The target is a Knr4/Smi1-like domain-containing protein from the fungal family Aspergillaceae, possibly just one domain of it.

Target sequence: MSYIPPGWSEERLRTATVDDLRQVPEECLHDIDDEILENVEARKVVCQAQHNEHYRLERERRGLPPAPPKPLFEEPVDAVVQVVERAGFDDFGFIIFRAEYSDEERWDTWQEQFLKRLDDSLAQASGGKRIEEKLLTPIFDDSDLHGATLEQIQEAFETYNENEGVPPGLYVGWCVVVDKAAMESLLNPVEGEEPWVIAMDLSFDHTSEVPEGEYPGYIRVAVDSVIPEFYPFVTIMTPPELWASANPIWKSAY

The binder is a nanobody, numbered sequentially along its chain, and starts as: QVQLQESGGGLVQAGGSLRLSCAASGRTLRLNSMGWFRQAPGKEREFVAAVDLFSGKTYNADSVKGRFTISRDNAKNTVSLQMNSLKPEDTAVYYCAATRLSPRNLRGLGYWGQGTQVTVSS

This is the structural model for those sequences.
Amino acid sequence: MSYIPPGWSEERLRTATVDDLRQVPEECLHDIDDEILENVEARKVVCQAQHNEHYRLERERRGLPPAPPKPLFEEPVDAVVQVVERAGFDDFGFIIFRAEYSDEERWDTWQEQFLKRLDDSLAQASGGKRIEEKLLTPIFDDSDLHGATLEQIQEAFETYNENEGVPPGLYVGWCVVVDKAAMESLLNPVEGEEPWVIAMDLSFDHTSEVPEGEYPGYIRVAVDSVIPEFYPFVTIMTPPELWASANPIWKSAY
Amino acid sequence: QVQLQESGGGLVQAGGSLRLSCAASGRTLRLNSMGWFRQAPGKEREFVAAVDLFSGKTYNADSVKGRFTISRDNAKNTVSLQMNSLKPEDTAVYYCAATRLSPRNLRGLGYWGQGTQVTVSS
């Protein structure tokens, strides 16, 4: 007879996922009958638990000191890592459009600070170091885009995508835009306000006037949130949902 | 890491032409721009020309506009500098550079080749 966790039904156990098994005390997992589990990955966890217990008992029988068991669960990783690894992306990130060209030294300073923040925010994410080498944030640097409207940037993106194509993992539904105000938010920060960039919705009709209070086709996103938070959630939430969760700078879906 | 290999330097008479080439190898996916800098003896290294690898936009220093043309290969890992109407003041060591940053004002943050000598005689 299989061990059934307190409060669980046989059906809950039969259909349990790996995440459901995380709720079970680890020392109880080896008492579950792996054949009852329909989920292949959950069955592998229980089988490993059974093997770990057999190994522990065999070492004890032989008079050997205890050895650490093989881990049953991977440590949870942040959403950006899950999205990139599950999709198998070789590269991930956003295309960045430069819209401010009046001062090259200020741009270089901004770019250095911005790239450092992207790298740091990814490195601080749980599991982020596993995908650091895949982060790709190419900057479209064309001085003809100085002061460009979002409509003009959309045209430049569409032309680029038609001619060159965008690698998997760089979204075609969103790009980052850096105008003068975005640069100043990082270079001359106001106390209590996050530095930000513009996330532009490439599916939006930027030729239309937008009524006040309605989704305008772009979101100001905190620099430190672009990669670990915004990147994974653009595939999960609709653009109006993302916009509605900003205050007024988007930091997190939660 | 990225390795850069220049070729094409040499001695030429004033009014002549040279074509420099630079091949990048290694981890080139993070590169945003490639270009050329030059350094004459006793002077600071100065920007010559660059290309944004993503947009294809090219940039030239004022001193070489109309005379020098930077281009990139179909493979995007190689850039060339066509130098026409050469003057004695173009004499310098020419360095290939590649970077994650702006093509026009980068030093110390990118990758550099070993340099190739260009000498323009009167």

The site combines an acidic helical stretch, from target Glu104 to Asp119, with a loop running from Leu135 to Asp142. All structures and binding changes here come from computational modelling, not measurement. Each mutant is made from, and compared with, the best design so far, called the reference. Swaps are always in the binder.

What happens with R30S and K57R together? Binder Arg30 hydrogen-bonds to the backbone of target Glu132 and Leu135, while Lys57 lies against Asp142 and pairs with Asp144. Predicted affinity falls. Ser30 only grazes target Leu136, and Arg57 forms salt bridges with Asp142 and Asp144. Those bridges do not ensure a gain, but neither swap can be singled out.

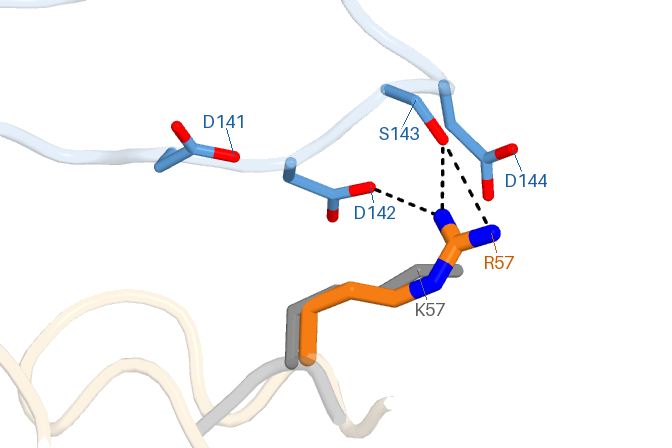
K57R beside target Asp141 to Asp144, with the old side chain gray, the new one orange and target residues blue. Here and below, any dashes link polar atoms that lie close in one sampled model; some don't hold up in repeat predictions, and the text doesn't count them.

How does Y59R fare? In CDR2, Tyr59 hydrogen-bonds to target Asp141 and the backbone of Asp141 and Ser143. The swap is predicted to destabilize the complex. Arg59 hardly reaches Asp141, suggesting that an opposite charge cannot replace well-placed hydrogen bonds.

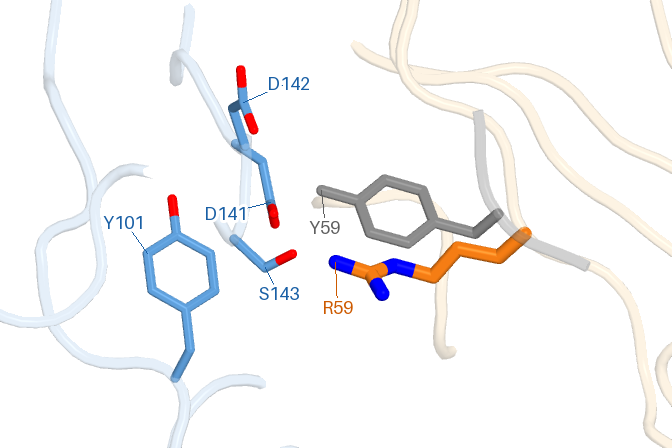
Y59R with target Tyr101, Asp141, Asp142 and Ser143.

What does D52N do? Binder Asp52 rests against target Asp141 and bonds to its backbone, putting like charges close together. Predicted affinity rises sharply, and this mutant becomes the reference. Asn52 stays against Asp141 and bonds to the Ile139 backbone, while binder Asn32 gains contacts with Thr137 and Pro138. The amide probably removes repulsion while preserving size and polarity.

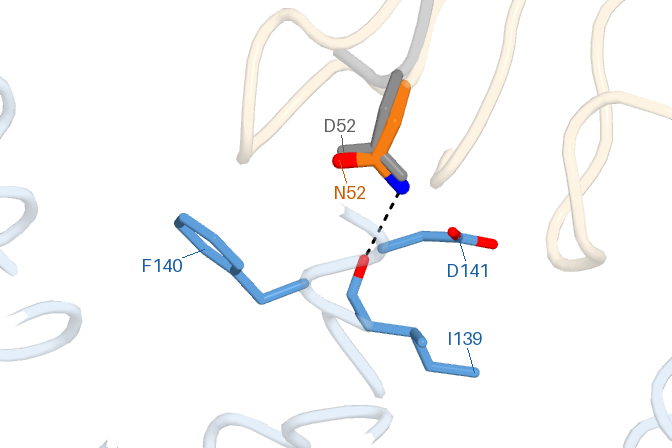
D52N with target Ile139, Phe140 and Asp141.

What about L31V with N105R? Binder Leu31 has no lasting target contact, and Asn105 in CDR3 leans on target Asp108. The pair is computed to be favorable and is carried forward. Arg105 forms salt bridges with target Glu105 and Glu112 and a hydrogen bond with Thr109, whereas Val31 stays uninvolved. A long cation on an acidic helix is the likely explanation, though it is not tested alone.

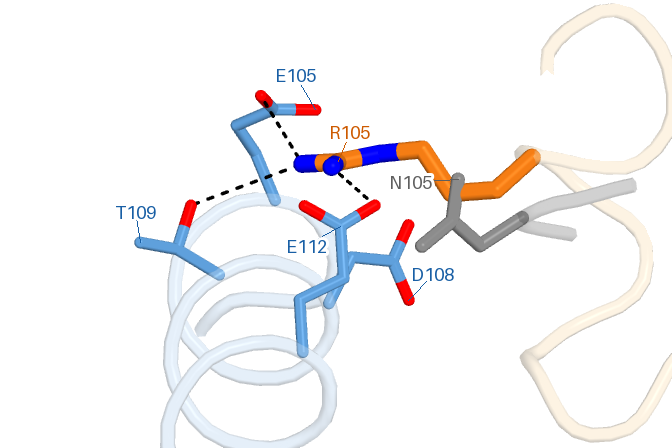
N105R with target Glu105, Asp108, Thr109 and Glu112.

How do R30S and F54L combine? Binder Arg30 now bonds to the backbone of target Glu132, Glu133 and Leu135, and Phe54 sits against Pro138, Ile139, Phe140 and Tyr160. Predicted affinity is essentially unchanged, so the reference stays. Ser30 loses those bonds, but binder Arg27 gains contacts nearby. Leu54 keeps all its partners except Ile139, so a smaller hydrophobic group may suffice.

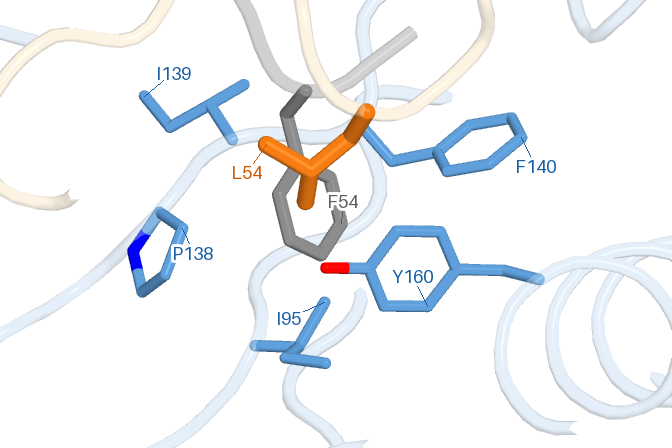
F54L with target Ile95, Pro138, Ile139, Phe140 and Tyr160.

And R30S alone? Besides its backbone bonds, Arg30 presses against target Glu133 and Leu136. The swap is computed to be neutral and is not kept. Ser30 merely brushes Leu136, so the arginine's contacts apparently add little net benefit. This casts suspicion on K57R in the first mutant, although the reference has since changed.

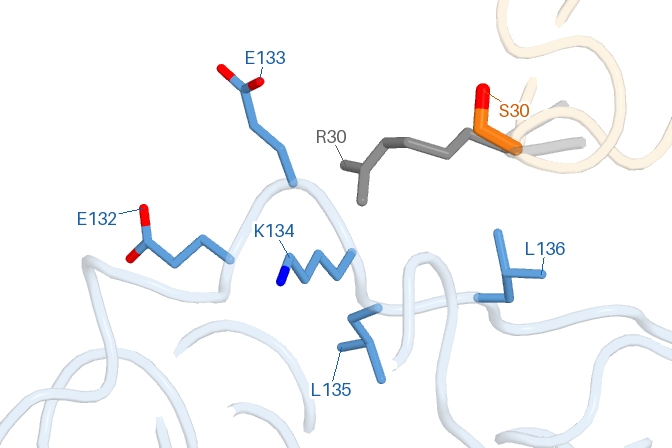
R30S with target Glu132 to Leu136.

What follows from L29Y with K57T? Binder Leu29 nestles against target Leu136 and Pro167, and Lys57 now hydrogen-bonds to Ser143. The pair is predicted to destabilize the complex severely. No reliable binding pose emerges, so new contacts cannot be read. Tyrosine may crowd the leucine's niche, but threonine could also be responsible.

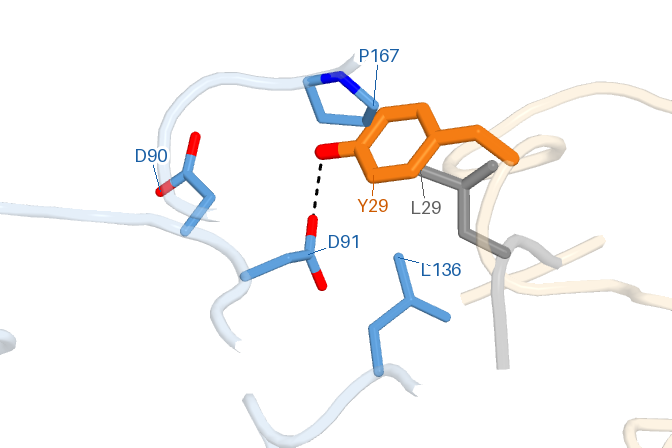
L29Y with target Asp90, Asp91, Leu136 and Pro167.

Where do R30N and N52Y lead? Binder Arg30 holds the target backbone around Glu133, while Asn52 bonds to the Ile139 backbone and touches Asp141. Predicted affinity falls steeply, and the binder cannot be placed with confidence. Since position 30 tolerates serine, the likelier cause is a bulky ring at position 52, close against the target loop.

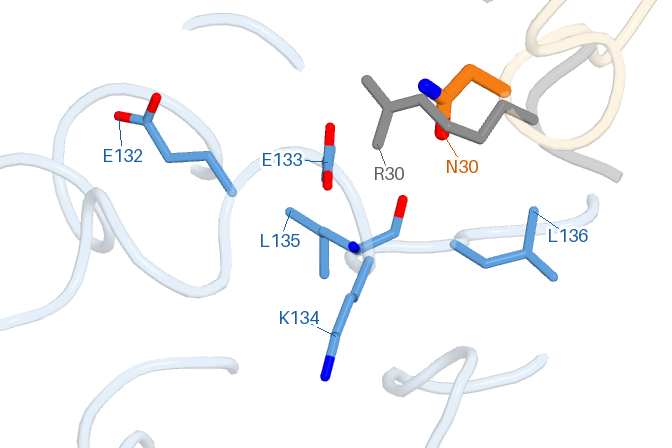
R30N with target Glu132 to Leu136.

What is the effect of R27E? In CDR1, Arg27 forms a salt bridge with target Asp91 and bonds to the Glu133 backbone. The swap is computed to be unfavorable. Glu27 finds no stable partner, probably because the acidic surroundings repel it.

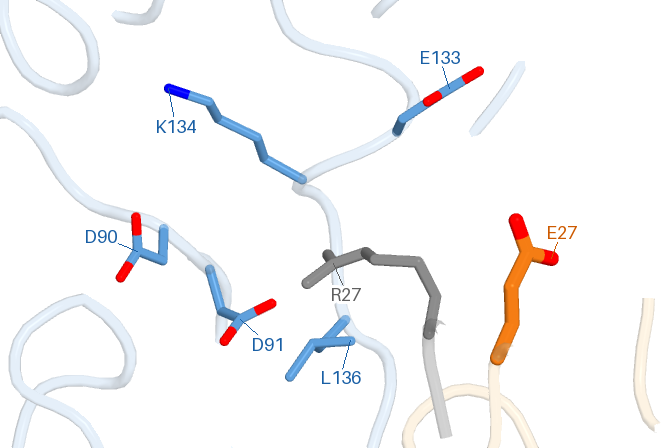
R27E with target Asp90, Asp91, Glu133, Lys134 and Leu136.

How does K57S with G110A compare? Binder Lys57 bonds to target Ser143, and Gly110 makes no persistent contact. Together the swaps are predicted to stabilize the complex, giving a new reference. Ser57 hydrogen-bonds to the Asp141 backbone, so a short polar group may suit this spot. Ala110 stays off the target but might steady CDR3, leaving the credit uncertain.

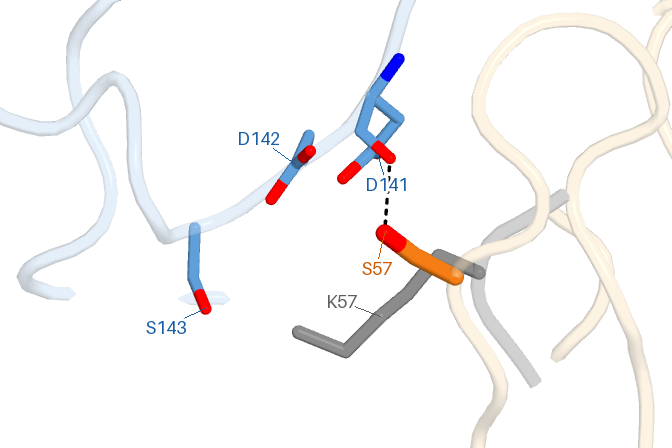
K57S with target Asp141, Asp142 and Ser143.

What comes of F54L with G108V? Binder Phe54 lies against target Pro138, Phe140 and Tyr160, while Gly108 has no regular partner. Predicted affinity falls. Leu54 retains those neighbors, Val108 skims Glu112, and contacts shift at binder Arg100 and Ser102. As F54L was tolerated earlier, losing glycine's flexibility may be disturbing CDR3.

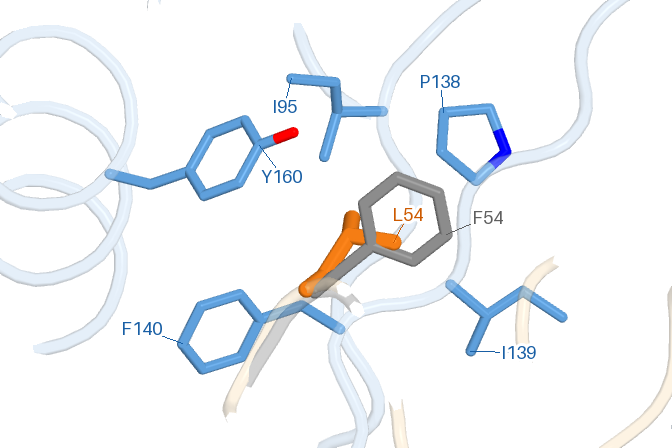
F54L with target Ile95, Pro138, Ile139, Phe140 and Tyr160.

How do R107D and L109N perform? Binder Arg107 forms a salt bridge with target Glu112, and Leu109 now lacks a steady contact. The pair is computed to make little difference and is not retained. Asp107 puts a like charge near Glu112, and Asn109 remains unengaged. The contacts do not explain why this reversal is tolerated.

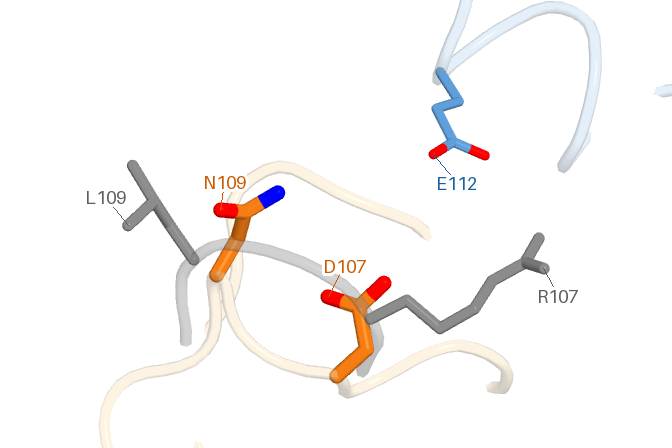
R107D and L109N with target Glu112.

What if L53W accompanies F54L? Binder Leu53 does not consistently touch the target, whereas Phe54 covers Pro138, Phe140 and Tyr160. Predicted affinity holds level, and the reference stands. Trp53 finds no partner and Leu54 covers the same patch, which again suggests that leucine can serve there.

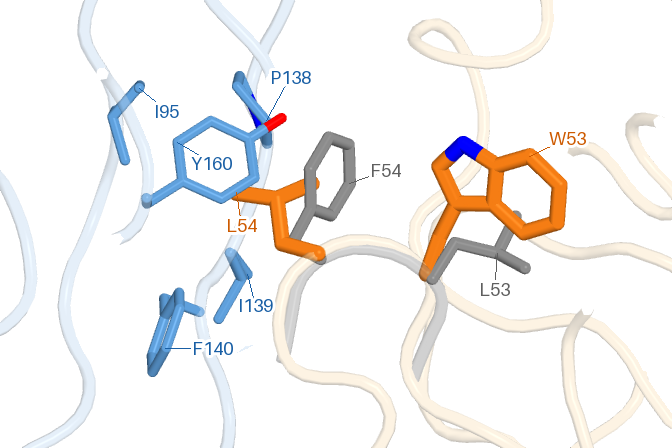
F54L and L53W with target Ile95, Pro138, Ile139, Phe140 and Tyr160.

And L53W with R30S? Binder Leu53 has no steady partner, while Arg30 bonds to the backbone of target Glu132, Glu133 and Leu135. This mutant is computed to be neutral and is set aside. Ser30 only grazes Leu136 and Trp53 adds no contact, so neither position appears decisive.

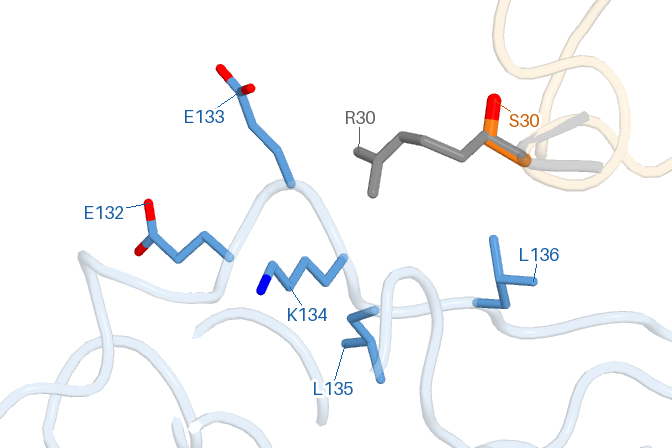
R30S with target Glu132 to Leu136.

The best design carries L31V, D52N, K57S, N105R and G110A. Its predicted affinity is far above the starting design's, and its interface is modelled with confidence.

Final sequence: QVQLQESGGGLVQAGGSLRLSCAASGRTLRVNSMGWFRQAPGKEREFVAAVNLFSGSTYNADSVKGRFTISRDNAKNTVSLQMNSLKPEDTAVYYCAATRLSPRRLRGLAYWGQGTQVTVSS

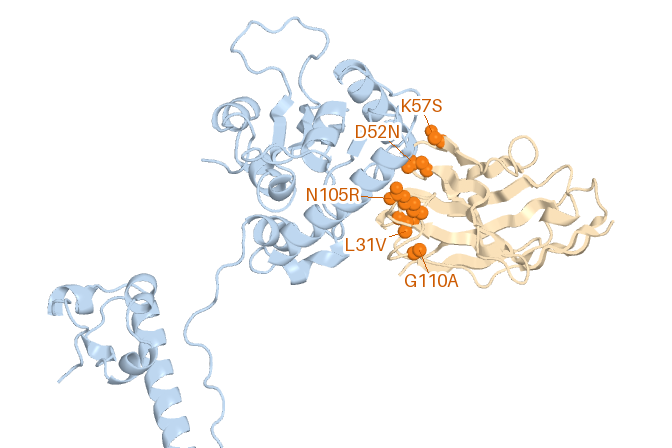
The final complex, with the target pale blue, the binder pale orange and side chains that differ from the start as orange spheres.

Along the target loop, the predictions favor uncharged hydrogen-bonding groups on the binder: Asn52 most clearly, Tyr59, and probably Ser57, with Asn32 also gripping the backbone. Position 54 supplies a hydrophobic side chain, phenylalanine or apparently leucine, for target Pro138, Phe140 and Tyr160.

Elsewhere they favor well-placed positive charges: binder Arg27 by target Asp91, and probably Arg105 on the acidic helix. Binder Arg100 and Arg104 also pair with acids there but are untested, while positions 30, 53 and 107 look more forgiving.

The predictions argue against acids at binder positions 27 and 52 and arginine at 59. Paired swaps give more tentative warnings against tyrosine at 29 or 52, arginine or threonine at 57, and valine at 108.